The target is a homing endonuclease LAGLIDADG domain-containing protein from a marine sediment metagenome.

Target sequence: MIFQAYQSTPASLNIMKEIEAAYLAGFFDGEGFICLRYYIGKRMPKGIKLECGLVNTNLEILVETQTAFGGNISPMNRGVFRQNRPCYQLQFAAKQSYLFLKTLYPYLKLKRVEADIAFSFQERKDKRKFGERTEEDIAFEEEQRKLIVSLHGRKQRK

Starting minibinder: MGLDIERLRRYARIFRYFADRLERDADAIEAVDDPGSDEYDDAVEQYMNAAREGSLFGDYVKWNVRELYEEIRRAAAQ

Here is the predicted structure of the unmutated complex.
């Protein structure tokens, strides 16, 4: 399947792309991730950024997704499985993550709660001017991060 | 029974995508007046990312074509 670049388009063209979005949402539910990650550095209190993306051994589908949504592709080392095929990550951040998740959201089944948290986080961040991060903003961001971490912790237990 | 030609053509389309990115990124660098600016550095970084990702895809293609070809050779062996 080949994705066309997503652009601001007439409603009829967007409807024609719904099948592609539904497929990608299924893929994202299975192979995707959503996280709120601390910036690396010594600055305190640490900033938090929205990230999401896909991990897979099939680089073709990751590149095709990238043509539509942007993002960066990098190789991943699986570590203990030296004989496994190379694995790749397509990663979005901030507004790219937001757009990607909004496009998939009507078709997500497994990661809707995480997406809701991501939307709340990014929408609040986008409303403030650069450098205007209050104590209330910090508390909100930390709360949203704790919520996502809590969801991941429950799913990761054996 | 031969190589999957549609897959080989899909690879070519993806290489054209990376070529198109490099052209756009070069245009973006050209459009920045001040080479000392953060804007210039960001544009150059996008070009380098496109080049790196294109190289990664080139390796991916080499692996997959080799694997498919070896499968065909094994199937053709008596």
């Amino acid at each position: 399947m080949i994705f066309q670049a997503y652009q601001s388009t007439p409603a009829s063209l967007n409807i024609m792309k719904e099948i592609e979005a539904a497929y990608l949402a299924g893929f994202f539910d299975g192979e995707g991730f959503i996280c709120l990650r601390y910036y690396i550095g010594k600055r305190m209190p640490k900033g938090i950024k929205l990230e999401c993306g896909l991990v897979n051994t099939n680089l073709e589908i990751l590149v095709e997704t990238q043509t539509a949504f942007g993002g960066n592709i990098s190789p991943m080392n699986r570590g203990v499985f030296r004989q496994n095929r190379p694995c790749y990550q397509l990663q979005f951040a901030a507004k790219q993550s937001y757009l990607f998740l909004k496009t998939l959201y009507p078709y997500l089944k497994l990661k809707r709660v995480e997406a809701d948290i991501a939307f709340s986080f990014q929408e609040r961040k986008d409303k403030r001017k650069f450098g205007e991060r209050t104590e209330e903003d910090i508390a909100f961001e930390e709360e949203q991060r704790k919520l996502i971490v809590s969801l991941h912790g429950r799913k990761q237990r054996k | 029974m031969g190589l999957d030609i549609e897959r080989l053509r899909r690879y070519a389309r993806i290489f054209r995508y990376f070529a198109d990115r490099l052209e756009r990124d070069a245009d973006a660098i050209e459009a920045v007046d001040d080479p000392g600016s953060d804007e210039y550095d960001d544009a150059v970084e996008q070009y380098m990312n496109a080049a790196r990702e294109g190289s990664l895809f080139g390796d991916y293609v080499k692996w997959n074509v080799r694997e498919l070809y070896e499968e065909i050779r094994r199937a053709a062996a008596q």

Nothing here has been measured: the structures and all effects on binding are computed predictions.

## Design 1

The binder changes are Arg7Gln, Phe18Ile and Trp63Arg. On the first helix, Arg7 grazes the target's Glu60 and Phe18 rests on its Val63; on the second, Trp63 just reaches target Pro86.

This design is expected to be a much weaker binder than the start, which remains the running best. It has no reliable binding pose, so there are no new contacts to explain the loss.

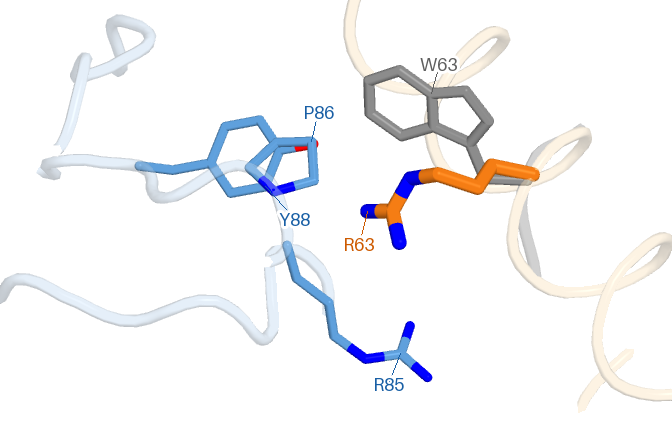
Trp63Arg laid onto the starting pose near target Arg85, Pro86 and Tyr88, with the old side chain gray, the new one orange and the target's residues blue. Throughout, dashed lines are the polar contacts of just the one model drawn; only those that persist from model to model count as bonds in the text.

## Design 2

Next come Phe18His, Arg21Leu and Glu53Arg. Phe18 covers target Val63, while Arg21 and Glu53 hydrogen-bond to target Gln66. Glu53 also lies against target Ile73 and bonds to its backbone.

Predicted binding is sharply reduced, and the changes are dropped. The binder's placement is uncertain, but leucine has no side-chain hydrogen bonds to offer, and arginine may be too long for position 53.

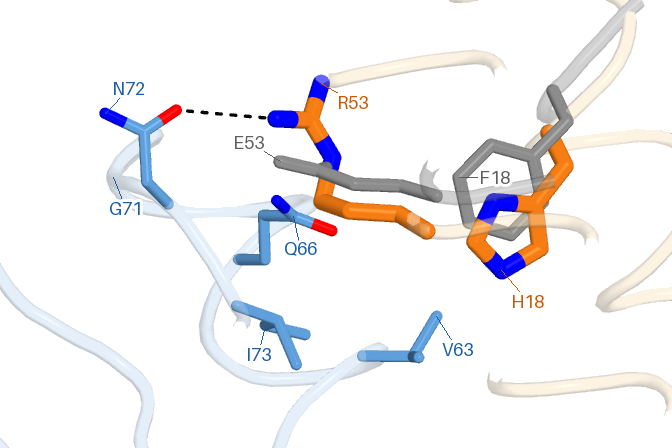
Glu53Arg and Phe18His with target Val63, Gln66 and Ile73.

## Design 3

Phe18Ile and Trp63Arg return, this time with Ala50Thr. Phe18 sits on target Val63, Trp63 brushes target Pro86, and Ala50 has no consistent partner.

The predicted effect is strongly negative, so the start stands. No dependable complex emerges, and the old contacts do not say which change matters.

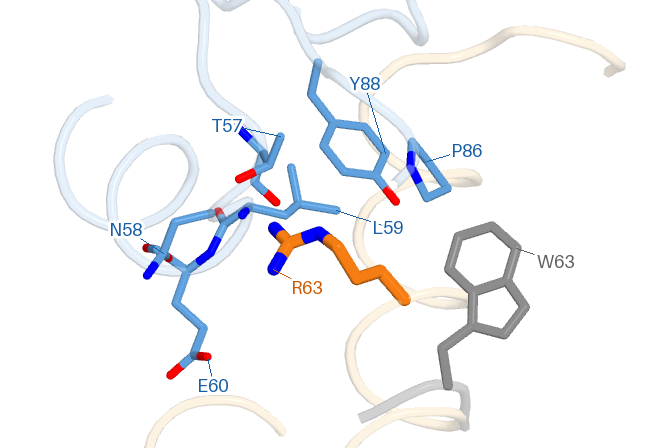
Trp63Arg overlaid on the starting pose, with target Leu59, Pro86 and Tyr88.

## Design 4

This design combines Arg13Thr, Arg21Ser and Glu53Val. Arg13 makes no lasting target contact, whereas Arg21 bonds to target Gln66, and Glu53 to both Gln66 and the Ile73 backbone.

The modelled interaction gets much weaker, with no settled pose, and nothing is kept. Serine may be too short to stand in for arginine, and branched valine may fit poorly beside the target's strand.

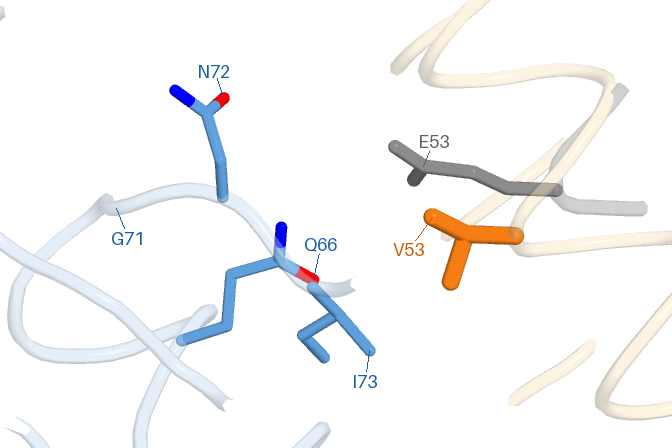
Glu53Val beside target Gln66, Asn72 and Ile73.

## Design 5

Here Met1Glu and Asp25Leu accompany Trp63Arg. Neither Met1, at the binder's tip, nor Asp25, on the first helix, steadily touches the target, and Trp63 only skims target Pro86.

The set is predicted to be very harmful and is discarded. No convincing pose is found, which such peripheral contacts do not explain.

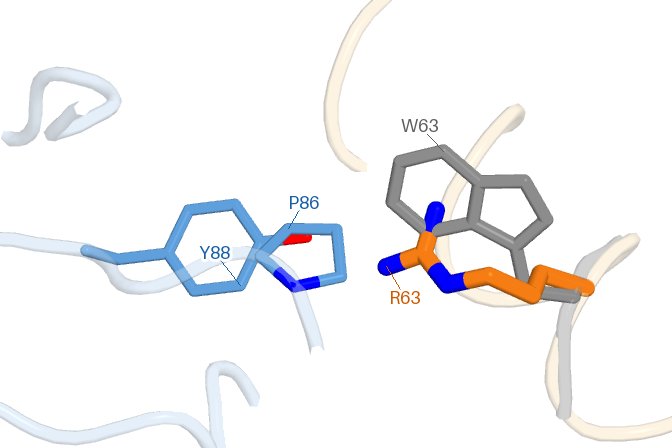
Trp63Arg superimposed on the starting pose next to target Pro86 and Tyr88.

## Design 6

The changes Tyr11Phe, Phe57Gln and Tyr60Trp all replace aromatics. Tyr11 leans on target Glu60, and Phe57 on target Leu59. Tyr60 nestles among the target's Asn58, Leu59, Glu60 and Tyr88, and hydrogen-bonds to Glu60.

Predicted binding is greatly reduced, leaving the start ahead. Without a trustworthy pose the reasons are guesses: glutamine is a polar partner for a leucine, and tryptophan adds bulk while removing the tyrosine hydroxyl.

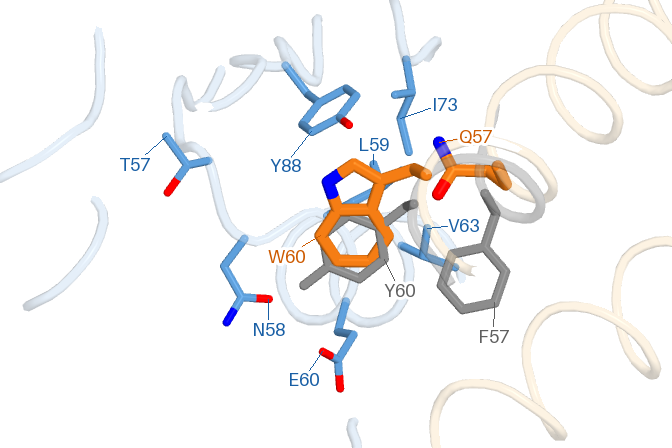
Tyr60Trp and Phe57Gln laid onto the starting pose, with target Asn58, Leu59, Glu60 and Tyr88.

## Design 7

Now the binder takes Arg7Leu, Arg21Met and Glu53Asp. Arg7 lightly touches target Glu60, Arg21 bonds to target Gln66, and Glu53 links that glutamine to target Ile73.

The result is expected to be a far weaker binder and is set aside. Its position on the target is unresolved. Keeping an acid at 53 is apparently not enough, though the loss of either arginine could also be responsible.

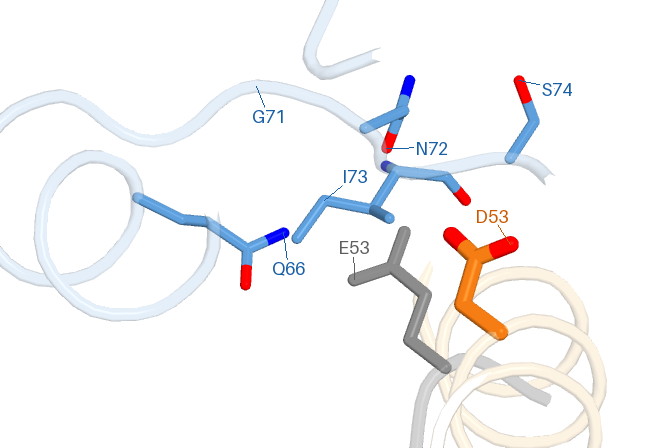
Glu53Asp overlaid on the starting pose near target Gln66, Ile73 and Ser74.

## Design 8

Asn49His, Glu53Leu and Phe57Gln all fall on the second helix. Asn49 grazes target Asn72, Glu53 engages target Gln66 and Ile73, and Phe57 contacts target Leu59.

The predicted effect is heavily negative, and the running best is unchanged. No clear binding mode appears. Leucine at 53 may take up room without supplying hydrogen bonds, while glutamine again removes a hydrophobic partner for target Leu59.

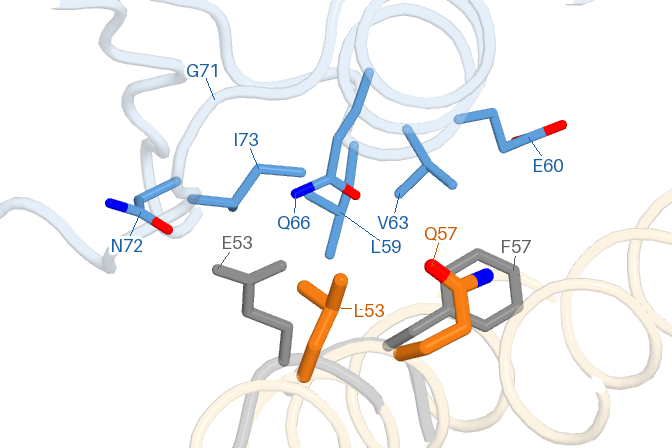
Glu53Leu and Phe57Gln placed on the starting pose, with target Leu59, Gln66 and Ile73.

## Design 9

This one carries Tyr17Phe, Glu53Phe and Glu67Asp. Tyr17 lies over target Val63 and Thr67 and, like Glu53, hydrogen-bonds to target Gln66. The binder's Glu67 forms a salt bridge with target Arg85.

The modelled interaction becomes far weaker, so these are dropped too. The pose is unreliable, but a ring at 53 could crowd the target, and the shorter aspartate might fall short of the target arginine.

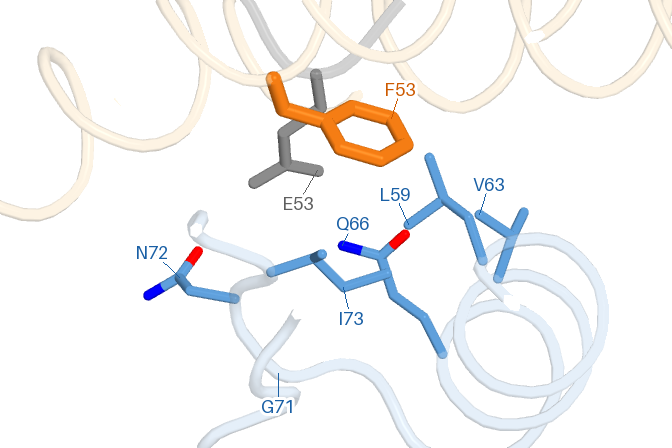
Glu53Phe with target Val63, Gln66 and Ile73.

## Design 10

The changes are Arg10Lys, Arg52Lys and Tyr60Ser. Arg10 pairs with the target's Glu60 and Glu64, Arg52 brushes target Ile73, and Tyr60 fills the patch around target Leu59, Glu60 and Tyr88.

Together they are predicted to be very harmful, and the start holds. No credible pose results. Both lysines preserve charge, so losing the tyrosine's broad ring is the likeliest cause, although it is not tested alone.

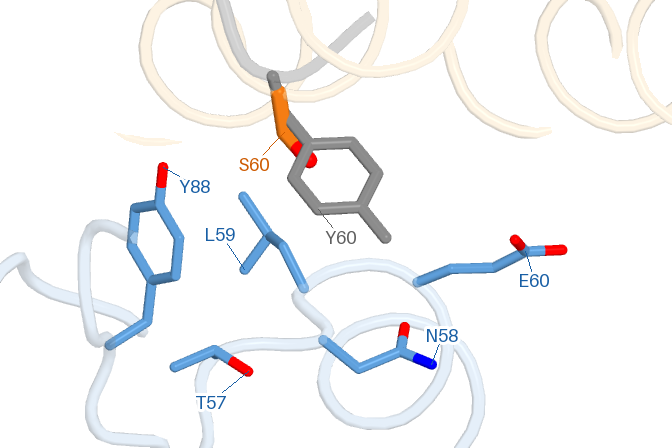
Tyr60Ser facing target Asn58, Leu59, Glu60 and Tyr88.

## Design 11

Phe18Ile and Ala50Thr are now paired with Glu53Ala. Phe18 rests on target Val63, Ala50 has no regular contact, and Glu53 bonds to target Gln66 and the backbone of target Ile73.

Predicted binding is greatly improved, and this becomes the running best, with all three changes carried forward.

Ile18 still covers target Val63, Thr50 grazes target Gln66, and Ala53 only lightly touches Gln66 and Ile73. The binder also shifts. Tyr17 trades target Val63 and Gln66 for Glu64, and Arg21 leaves Gln66 to lie against target Thr67 and bond to its backbone.

A plausible reading is that a tiny residue at 53 lets the helix settle against the target, which would fit the poor showing of Arg, Val, Asp, Leu and Phe there. Design 3 shares the other two changes, but it also has Trp63Arg, so the comparison does not isolate the alanine.

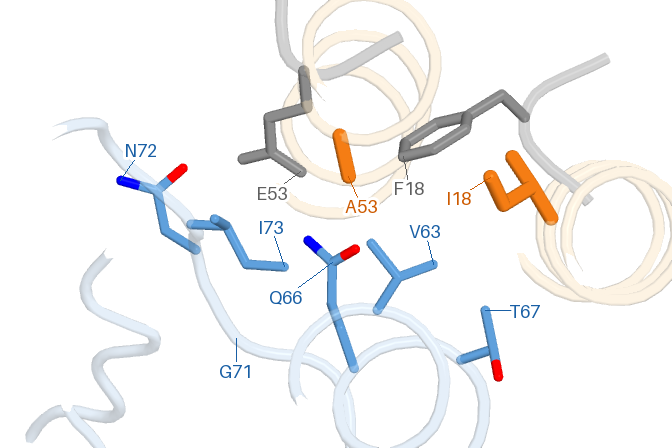
Glu53Ala and Phe18Ile with target Val63, Gln66, Thr67 and Ile73.

## Design 12

On this new background come Tyr17Val, Ile18Tyr and Tyr60Val. Tyr17 contacts target Glu64 and Thr67, and Ile18 target Val63. Tyr60 lies against target Leu59, Glu60 and Tyr88, with a hydrogen bond to Glu60.

This is expected to be a much weaker binder than design 11, which stays ahead. No firm pose is obtained. Valine at 60 offers neither the ring nor the hydroxyl, and a tyrosine at 18 may be too bulky.

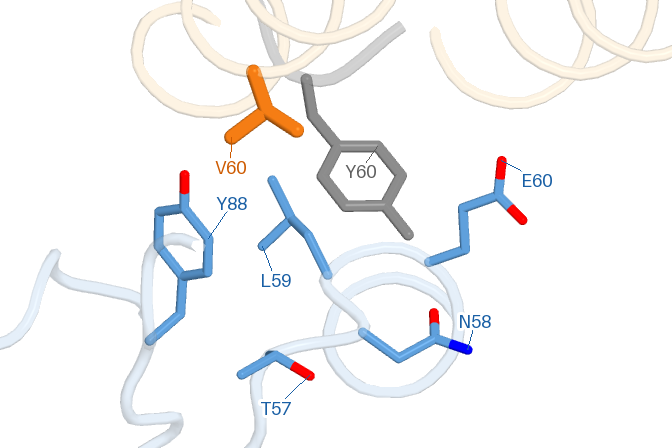
Tyr60Val near target Leu59, Glu60 and Tyr88.

## Design 13

Next are Arg10Gln, Gln46Met and Phe57Trp. Arg10 forms salt bridges with target Glu60 and Glu64. Gln46 sits on target Gly70 and hydrogen-bonds to the Gly71 backbone and Gln96. Phe57 now spans target Leu59, Glu60 and Val63.

The predicted effect is strongly negative, and none is retained. The complex is too uncertain to inspect, but methionine cannot reproduce the glutamine's hydrogen bonds, and tryptophan may overfill the space at 57.

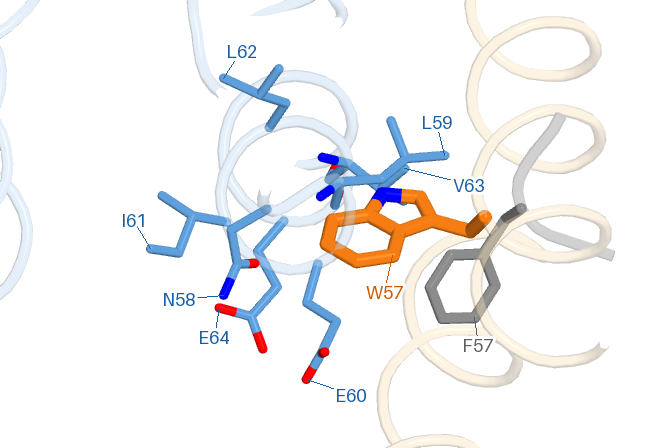
Phe57Trp laid onto the pose of design 11, with target Leu59, Glu60 and Val63.

## Design 14

This design brings Tyr17Gly, Arg52Lys and Trp63Arg. Tyr17 rests on target Glu64 and Thr67, Arg52 skims the target strand from Asn72 to Pro75, and Trp63 just touches target Arg85.

The modelled interaction gets stronger, and all three changes enter the new running best.

Lys52 hydrogen-bonds to target Asn72, Ser74 and the Ile73 backbone, while Arg63 lies against target Pro86. Gly17 only brushes target Thr67, and the binder's Asn64 loses a hydrogen bond to target Arg85. Lysine's compact charged tip may suit the polar strand better than arginine's broad one, though the credit cannot be divided. Arg52Lys and Trp63Arg both appeared in earlier losing designs, so their effects probably depend on the surrounding sequence.

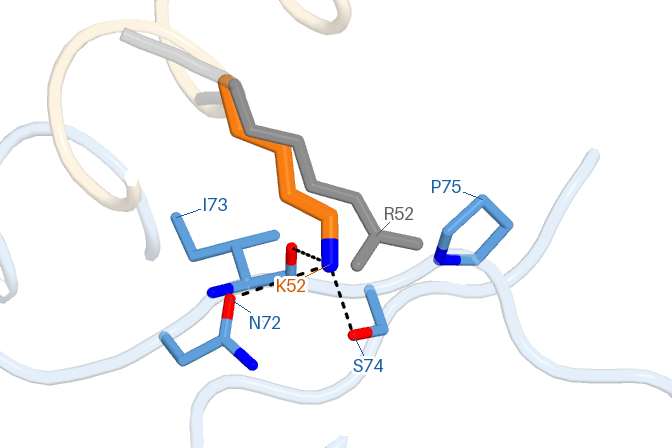
Arg52Lys along target Asn72, Ile73, Ser74 and Pro75.

## Design 15

The changes are Ile18His, Asn49Ser and Thr50Leu. Ile18 covers target Val63, and Thr50 grazes target Gln66. Asn49 lies against target Asn72 and bonds through its own backbone to Gln66.

Predicted binding is essentially unchanged, so design 14 remains the running best.

Ser49 keeps the backbone bond and adds one to target Asn72, and Leu50 settles on target Gln66. Elsewhere, Ala53 meets target Ile73 more fully and Asn64 regains target Arg85. His18, however, makes only glancing contact with target Val63 and Thr67. Gains and losses may cancel, or these positions may simply be tolerant.

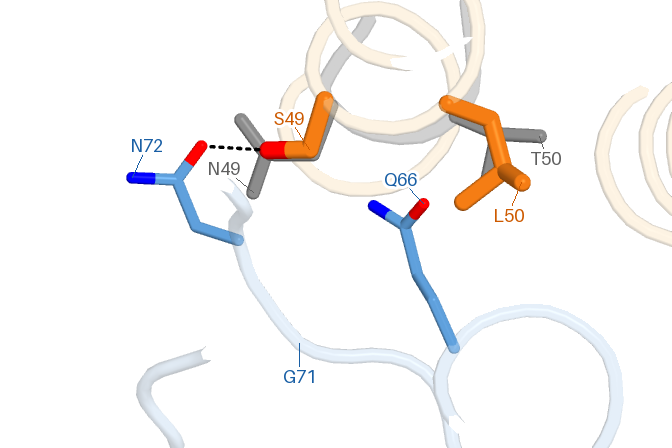
Asn49Ser and Thr50Leu with target Gln66, Gly71 and Asn72.

## Design 16

Here the binder takes Arg10Met, Ile18Leu and Asn49His. Arg10 pairs with target Glu60 and Glu64, Ile18 contacts target Val63, and Asn49 engages target Gln66 and Asn72.

The combination is predicted to be harmless but no real advance, and is not carried forward.

Met10 rests on target Glu60 without salt bridges, and Leu18 reaches target Val63 and Thr67. His49 keeps the backbone bond, lies against target Gly71 and Asn72, and hydrogen-bonds to the latter. Tyr60 gains a bond to the target's Leu59 backbone. The salt bridges seem dispensable here, perhaps because the added contacts compensate.

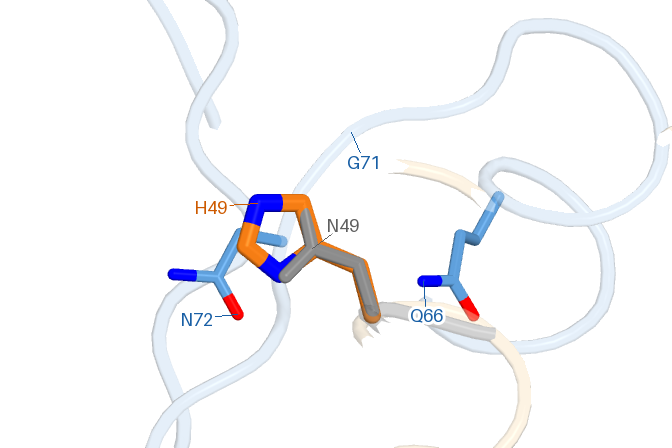
Asn49His beside target Gln66, Gly71 and Asn72.

## Design 17

This design combines Gly17Pro, Glu39Tyr and Phe57Met. Gly17 brushes target Thr67, Glu39 has no steady partner, and Phe57 spans target Leu59, Glu60 and Val63.

Predicted binding is reduced, and the changes are dropped.

Met57 holds only target Leu59, and Arg10 loses its salt bridge to target Glu64. Pro17 contacts the target's Met1 and Thr67, while Tyr39 stays clear. The slimmer methionine probably covers the patch less well, and proline may strain the first helix.

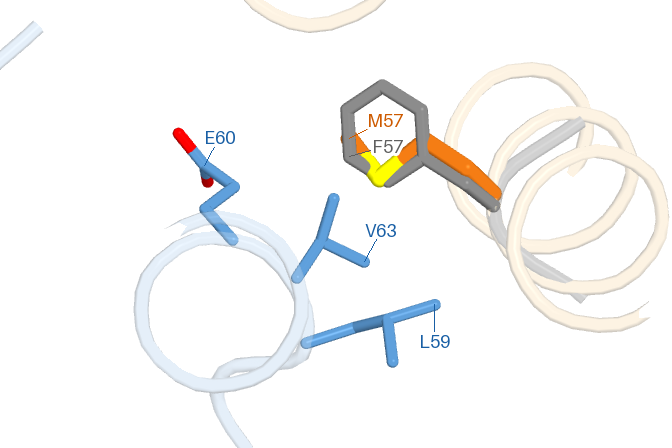
Phe57Met with target Leu59, Glu60 and Val63.

## What the predictions favor

The best overall is design 14, expected to be a much stronger binder than the start. It carries Tyr17Gly, Phe18Ile, Ala50Thr, Arg52Lys, Glu53Ala and Trp63Arg.

Final sequence: MGLDIERLRRYARIFRGIADRLERDADAIEAVDDPGSDEYDDAVEQYMNTAKAGSLFGDYVKRNVRELYEEIRRAAAQ

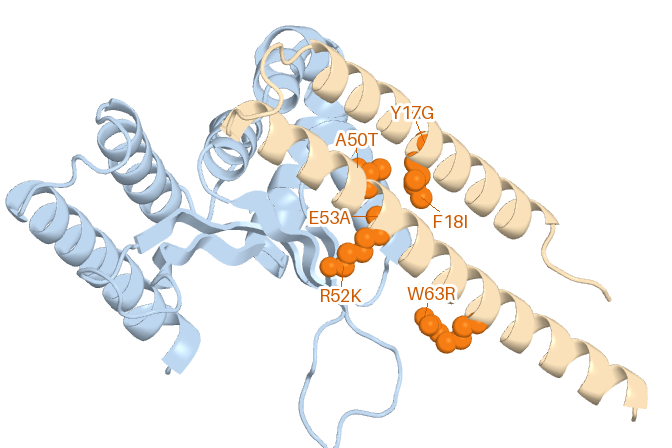
The whole final complex, target pale blue and binder pale orange, with side chains that differ from the start as orange spheres.

The predictions favor covering the target helix around Leu59, Glu60 and Val63 with the binder's Phe57 and Tyr60, supported by Tyr11, Ile14 and an aliphatic residue at 18. Every design replacing Phe57 or Tyr60 does worse, although always alongside other changes. Arg10 complements target Glu60 and Glu64, but methionine can be tolerated there.

Along the target's Gly70 to Pro75 stretch, they favor hydrogen-bonding side chains, Gln46 and Lys52, with a small Ala53 and with Leu56 against target Ile73 and Pro75. Position 49 accepts Asn, Ser or His, probably because its bond to target Gln66 uses the backbone. At the edges, Arg21 and Arg24 bond to the backbone of target Thr67, and Arg63 rests on target Pro86.

The choices to avoid, on these predictions, are anything larger than alanine at 53, replacing the rings at 57 and 60, and probably proline at 17.